# Minibinder mutations against a bacterial flavin reductase-like protein

The binder covered a surface of a bacterial flavin reductase like domain-containing protein that took in a lysine- and arginine-bearing helical face, a short strand and several loops. Every structure and binding effect described here was predicted by computation, and none was measured in the laboratory.

Target sequence: MKAINPNEIKDNFIELIGKEWMLVSAGDKEKFNMMTASWGGVGVLWNRPVVFAFIRPERYTREFIDARNEFTITFLGPEHRKAHSICGSKSGREIDKVAATGLTPLFTEAGNPVFEEARLTLECKVVYKSEIEEAKFLDPTVFPRWYDEKNGNAHIVYIAEILNAWEK

Starting binder sequence: QSENVRSREVEVDGKLYLVVYNPDDDEAYFIDLESGKDVLIDLTDEQFNKLFPVLESFEGFQFGR

Predicted complex (target, then binder):
């Protein structure tokens, strides 16, 4: 993995997030988890490069994020669809996702999990978190479409500074 | 399980699979119809690449939302 300044990343994040998907990982050497996420953002806030991560409170990875307020975003590339299918459809409460995916975990200096197979990795520290609130929707069709007993609870919004980035 | 579950039988290299997607919890299965088992983890990359387009074709398919 080669360190890169976040400002030098040239990828289209709408395509990366929406089509290649993110692998959101959190925890440490003792225990960590990862999940597939296809909704998110990368931008600038408070003069910092940031990730906007949207995590439903019932996801197992959410517990790991909240324990340390740090997480990583891995972009595996389109050739790793099987790994994303496993991490997007199975719960880490029930299976060993590392064994099932065959991904090779590594740990950053701060102790965060990353993966050798990544094309691009973002190491993030949470600065602010909030919840999606029904009353704040100006388009009233959105909340009932995505938030109910079938679809799940409203996302927690994490705004996290990108502390480090690596590319292949 | 629910009325929103999508599924399709598919033959790949002489074997029959049932591809299943439940949009309620984003669960997906690749059922080997001979064994009745979900074989997603056990599929080779070649087998997965032939089956995944069927999963992707289901209306509303997405992971990680």

The body of the 65-residue minibinder lay against the target's Arg81 to Lys90, while its tail, Phe61 to Arg65, ran past the target's Trp21, Ser38 and Trp39. Each design was built from the best one so far, called the working design, and compared with it.

## The binder's strands and loops near target Ser85 and Trp21

The first design put valine in place of Ala28 and isoleucine in place of Phe61. Ala28, on the binder's third strand, had grazed target Ser89 and Lys90, and Phe61 had rested on target Trp21. Adding these mutations was predicted to weaken binding, so the starting sequence remained the working design. No reliable bound structure emerged, and neither mutation could be blamed alone.

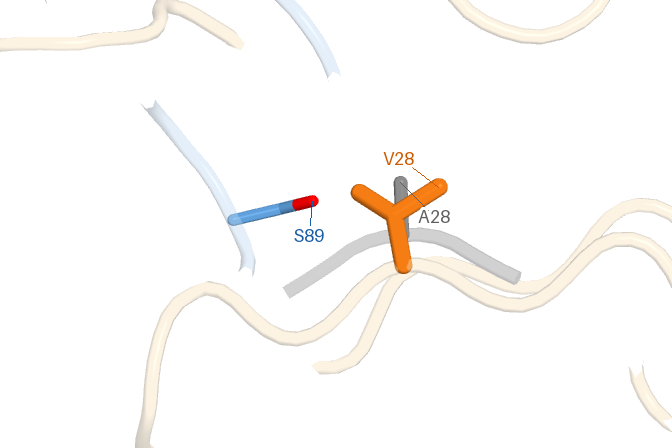
Valine in place of Ala28 near target Ser89, with the old side chain gray, the new one orange and the target blue. The close-ups each come from a single predicted structure, whose polar contacts are dashed; a bond that most other predictions lack is treated as absent in the text.

The next design had serine in place of Val10, a first-strand residue with no steady target contact, and histidine in place of Ala28. On this prediction, the pair would make binding stronger, and both entered the working design. His28 lay against target Ser85 and hydrogen-bonded to it, while Ser10 stayed out of the interface. Binder Phe52, Phe63 and Arg65 gained contacts, and Ile41 and Gln62 lost some. A polar ring reaching a hydroxyl that alanine could not was a plausible explanation, although the mutations were never separated.

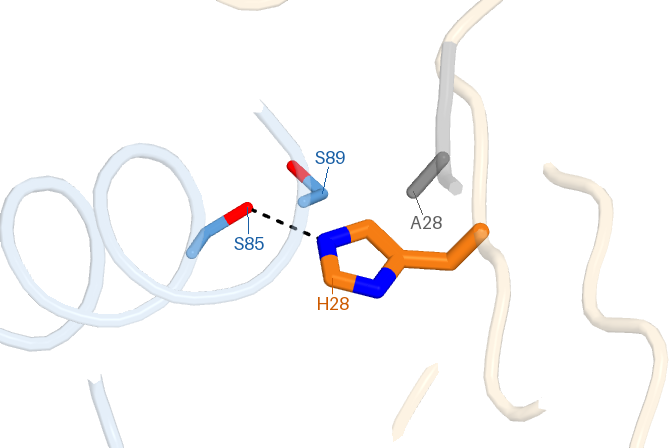
Histidine in place of Ala28, with target Ser85 and Ser89.

Threonine was then put in place of Leu40, a binder loop residue that sat against target Ser85 and Ile86. This design went down as a large predicted regression from the working design. Thr40 only skimmed that surface, and binder Ile41 lost its backbone hydrogen bond to target Lys82, though a salt bridge formed between binder Asp45 and that lysine. The shorter, more polar side chain probably could not replace leucine's hydrophobic fit.

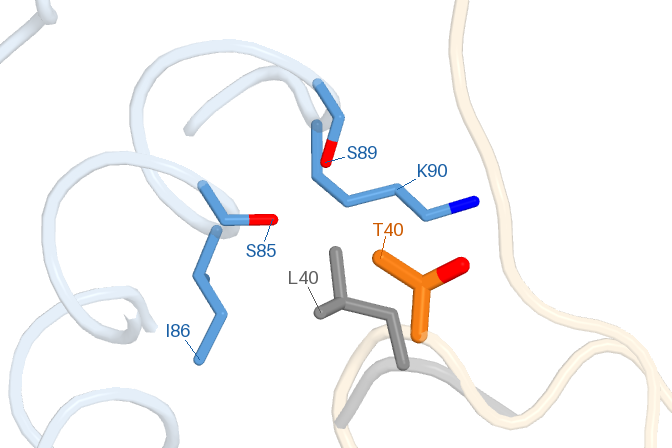
Threonine in place of Leu40, with target Ser85, Ile86, Ser89 and Lys90.

Another design combined tyrosine in place of Glu56, a helix residue without a steady target partner, with valine in place of Phe61, whose ring met target Trp21. Computed affinity following these mutations turned out much lower, and the binder could not be placed reliably. Losing the aromatic pairing may have mattered, as in the earlier isoleucine design, but both designs carried a second mutation.

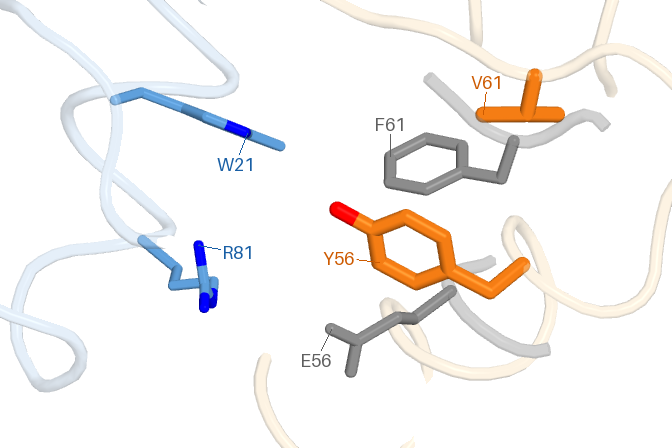
Tyrosine in place of Glu56 and valine in place of Phe61, with target Trp21 and Arg81.

Histidine in place of Leu40 again changed the side chain covering target Ser85 and Ile86. With this mutation, the modelled binder appeared to bind far less tightly. There was no trustworthy structure to inspect, but a flat, polar ring may have suited target Ile86 poorly compared with a branched hydrocarbon.

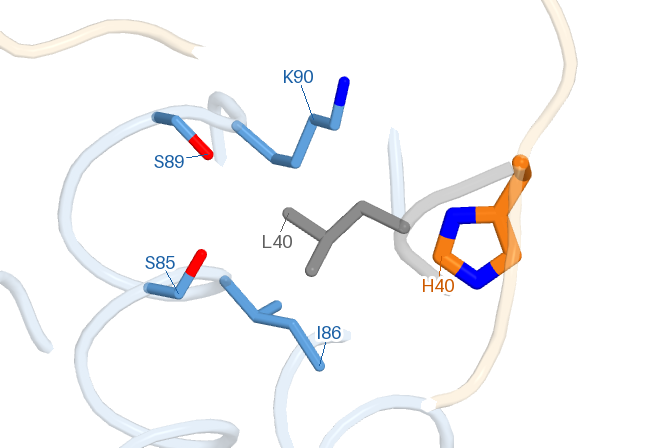
Histidine in place of Leu40, laid onto the earlier design's pose, with target Ser85, Ile86, Ser89 and Lys90.

Asparagine in place of Leu40 came together with lysine in place of Ile41, which had touched target Ile95 and made the backbone bond to target Lys82. Adding the pair was expected to make binding much weaker. The bound arrangement was uncertain. Two adjacent hydrophobic side chains had been removed, and the result agreed with a preference for a nonpolar residue at position 40 without isolating it.

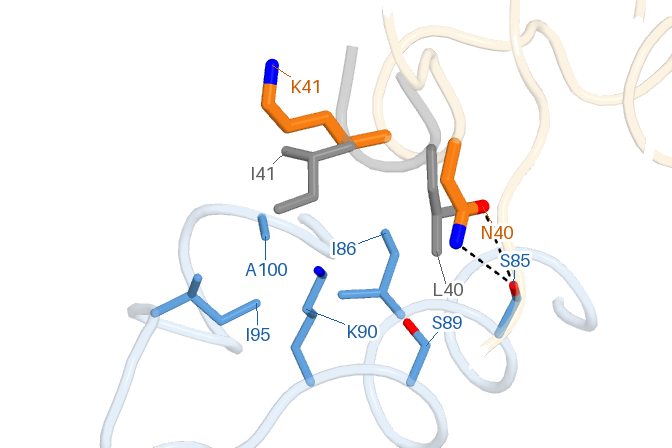
Asparagine in place of Leu40 and lysine in place of Ile41, with target Ser85, Ile86, Ser89, Lys90, Ile95 and Ala100.

The following design had arginine in place of His28, the partner of target Ser85, and glutamate in place of Leu43, a loop residue whose backbone bonded to target Lys82. On this prediction, binding would be far weaker. No dependable complex was obtained. Arginine may have fitted poorly against the serine, or losing leucine may have unsettled the binder's loop.

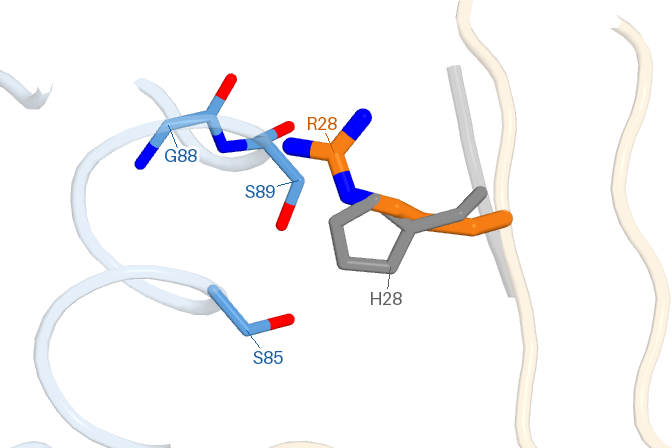
Arginine in place of His28, with target Ser85, Gly88 and Ser89.

Leucine was next put in place of Phe30, a third-strand residue that only brushed target Ser85. The computed result was a large step back from the working design. Leu30 made no steady contact, and the binder shifted. Its His28 left target Ser85 and its Asp24 lost a salt bridge to target Lys150, while its Asp26 paired with target Arg59. The phenylalanine probably helped by supporting the binder's own shape.

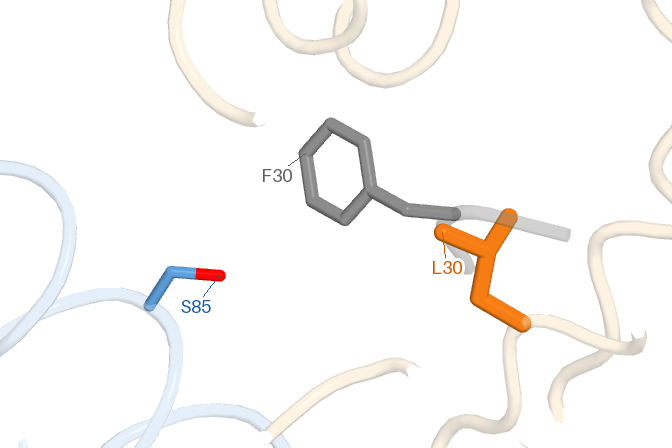
Leucine in place of Phe30, with target Ser85.

## The binder's tail along target Ser38

One design put tyrosine in place of both Phe61 and Phe63. Both rings had contacted target Trp21, and Phe63 also lay against target Thr36, Ser85 and Gly88, its backbone bonded to target Ser38. Predicted affinity turned out far lower, with no credible placement of the binder. The enclosed site around Phe63 may have offered neither room nor a partner for a hydroxyl, though Tyr61 could also have contributed.

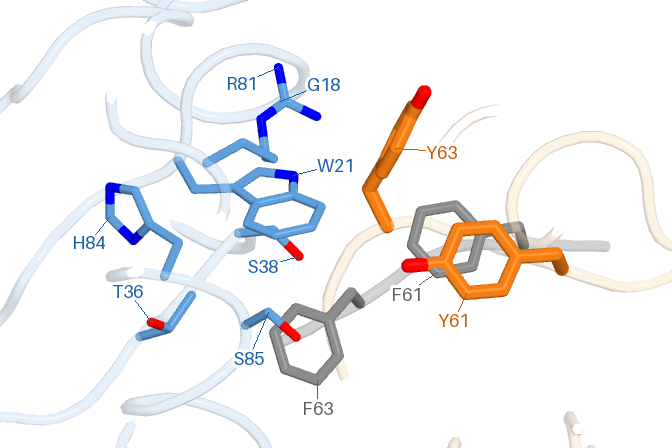
Tyrosine in place of Phe61 and Phe63, with target residues including Trp21, Thr36, Ser38 and Ser85.

Tyrosine in place of Leu43, beside target Lys82, was paired with phenylalanine in place of Arg65. That terminal arginine had lain against target Trp39 and Trp146, near the like-charged Arg145, and hydrogen-bonded to target Asn151 and, through its backbone, Arg56. With these mutations, the binder appeared in the prediction to hold far less tightly. Its position was unresolved, so the loss of arginine's hydrogen-bonding side chain was only one possible cause.

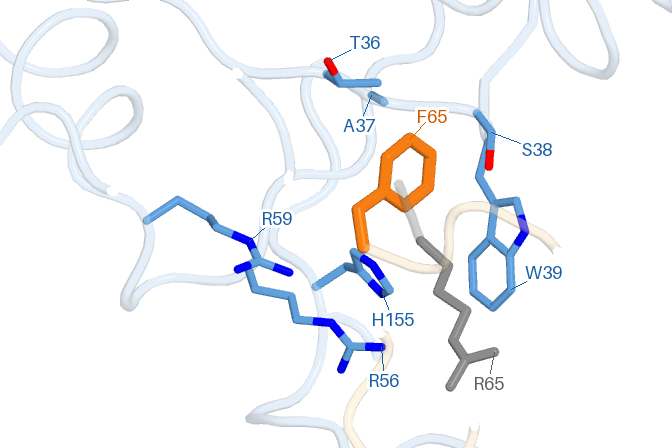
Phenylalanine in place of Arg65, laid onto the earlier design's pose, with target residues including Ser38, Trp39, Arg56 and His155.

Next came glutamine in place of Glu56, away from the interface, and arginine in place of Gly64, whose backbone hydrogen-bonded to target Ser38. Adding them was predicted to weaken binding greatly. Gln56 remained out of contact. Arg64 kept the Ser38 bonds and reached target Thr36, Ala37 and Gly88, but also approached target Arg59. Charge repulsion or the loss of glycine's backbone freedom may have outweighed the added contacts.

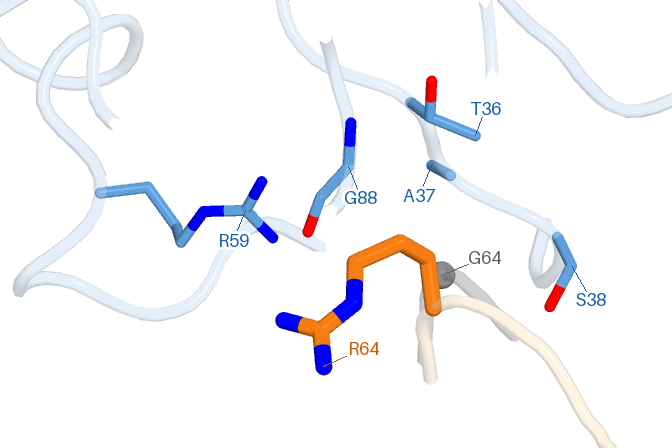
Arginine in place of Gly64, with target Thr36, Ala37, Ser38, Arg59 and Gly88.

Glutamate in place of Gly64 brought the opposite charge to the same spot beside target Ser38. On this prediction, the mutation would make binding much weaker. Glu64 lost the backbone bonds and hardly met that serine, and binder Phe61 came off target Trp21. Since both charges fared badly, glycine's small size and flexibility seemed the likelier requirement.

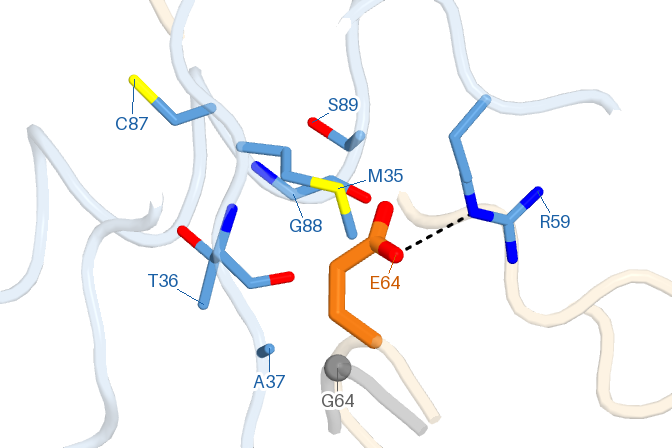
Glutamate in place of Gly64, with target residues including Thr36, Ala37, Arg59 and Gly88.

## The binder's loop beside target Lys150

Lysine was put in place of Asp25, a binder loop residue that leaned on target Lys150. The prediction registered essentially no change from the working design, and the mutation was not kept. Lys25 made only glancing contact with Lys150, while binder Arg65 gained a backbone hydrogen bond to target His155. Tolerance of the reversal suggested that the aspartate's charge contributed little.

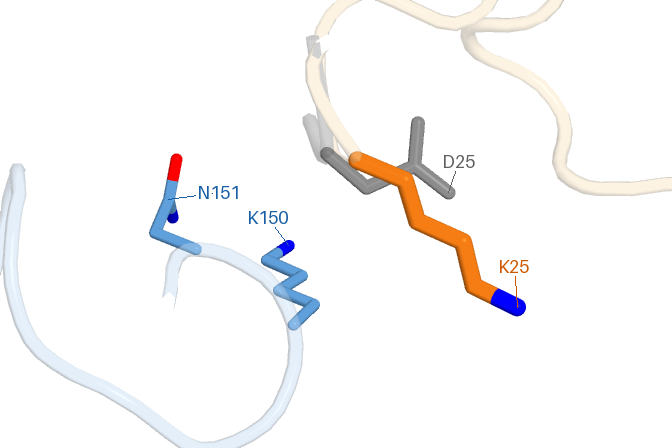
Lysine in place of Asp25, with target Lys150 and Asn151.

Glutamate in place of Asp25 lengthened the acidic side chain beside target Lys150. Computed affinity following this mutation turned out higher, and Glu25 joined Ser10 and His28 in the working design. It still rested on Lys150, although binder Asp24 lost its salt bridge there. Binder Ile41 gained contact with target Lys90, and binder Arg65 bonded to target His155. That bond had also appeared with lysine, without benefit. Extra reach may have let the binder settle better, but the contacts gave no clear explanation.

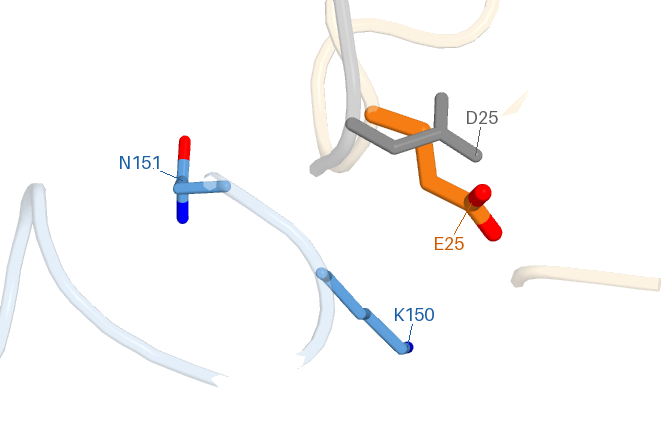
Glutamate in place of Asp25, with target Lys150 and Asn151.

## The binder's helix and tail, from target Arg81 to Trp146

Isoleucine was put in place of Phe48, whose ring extended from the binder's helix across target Arg81, Lys82 and Ser85. With this mutation, the modelled binder appeared to bind much less tightly. Ile48 retained the first two contacts but missed Ser85. The binder shifted, losing the salt bridge between its Asp38 and target Lys90 and bringing its Glu27 near the like-charged target Glu94. The broad ring had probably helped to fix the binder's orientation.

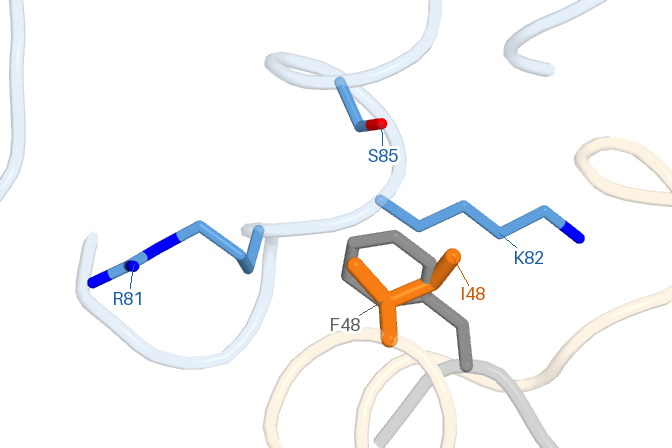
Isoleucine in place of Phe48, with target Arg81, Lys82 and Ser85.

Tryptophan in place of Gln62 changed a tail residue that lightly touched target Trp39 and Trp146. Adding it was expected to make binding far weaker. Trp62 lay against target Gly18, Ser38 and Trp39 and hydrogen-bonded to Ser38, but binder Arg65 lost its bond to target Asn151. The bulky ring may have disturbed the tail, although the contacts did not account for so large a drop.

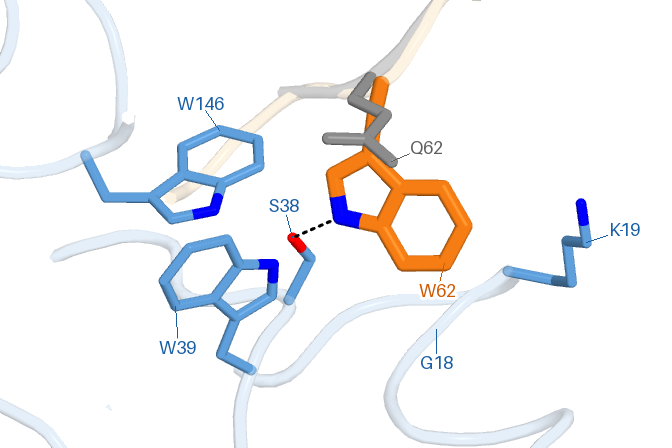
Tryptophan in place of Gln62, with target Gly18, Lys19, Ser38, Trp39 and Trp146.

Glutamate in place of Ile41, by then resting on target Lys90, accompanied serine in place of Arg65, which spanned target Trp39 and Trp146. On this prediction, the two would weaken binding sharply. Glu41 scarcely reached the target, and binder His28 no longer lay snugly on target Ser85. Ser65 held on to target Trp39, Arg56 and His155 but lost Trp146 and Asn151. Reduced packing at either mutated site could have been responsible.

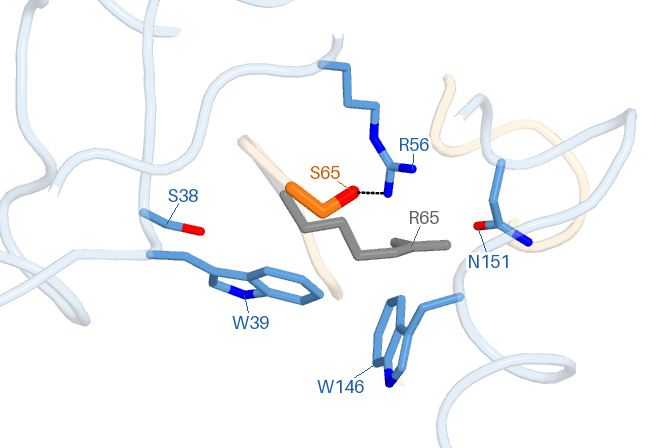
Serine in place of Arg65, with target Ser38, Trp39, Arg56, Trp146 and Asn151.

Tyrosine was also put in place of both Phe63, nestled among target Trp21, Thr36, Ser85, Gly88 and Ser89, and Arg65, against target Trp39 and Trp146. This design stood as a large predicted regression from the working design, and it gave no reliable structure. It shared Tyr63 with an earlier poorly performing design, which hinted at an unwelcome hydroxyl, though that mutation was never tried alone.

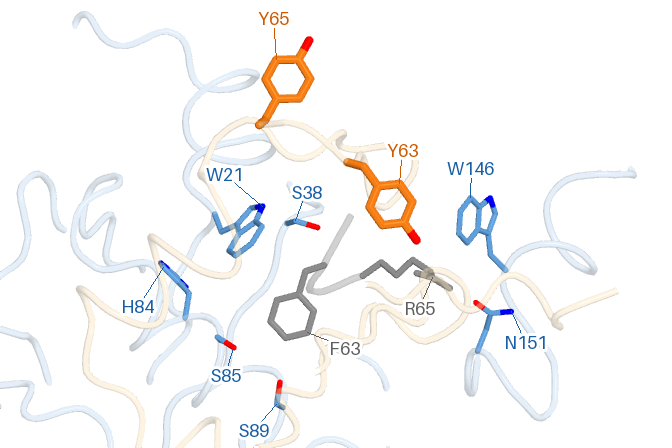
Tyrosine in place of Phe63 and Arg65, laid onto the earlier design's pose, with target residues including Trp21, Ser38, Ser85, Trp146 and Asn151.

## The interface as a whole

The best design overall carried serine in place of Val10, glutamate in place of Asp25 and histidine in place of Ala28. It was predicted to bind far better than the starting design, and its interface was modelled with confidence.

Final binder sequence: QSENVRSRESEVDGKLYLVVYNPDEDEHYFIDLESGKDVLIDLTDEQFNKLFPVLESFEGFQFGR

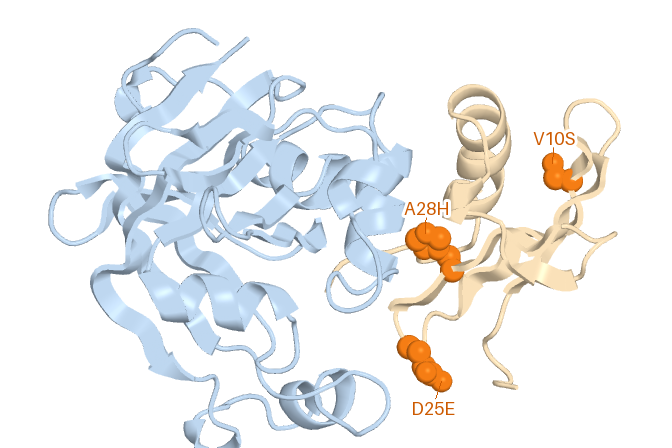
The whole final complex, with the target pale blue, the binder pale orange and the side chains that differ from the start as orange spheres.

On the target's helical face, the predictions favored hydrophobic cover from the binder: leucine at 40 over target Ser85 and Ile86, and phenylalanine at 48 across target Arg81, Lys82 and Ser85, with binder Phe30 as a likely support. Alongside these, they favored histidine at 28 within hydrogen-bonding reach of target Ser85, a gain seen only together with Ser10, and glutamate at 25 beside target Lys150.

In the binder's tail, they favored keeping phenylalanines at 61 and 63 against target Trp21, glycine at 64 along target Ser38, and arginine at 65 against target Trp39 and Trp146, though the evidence for 61, 63 and 65 came entirely from paired mutations. They argued against polar residues at 40, smaller aliphatic ones at 30 or 48, tryptophan at 62 and long charged side chains at 64, even where the replacement touched more of the target.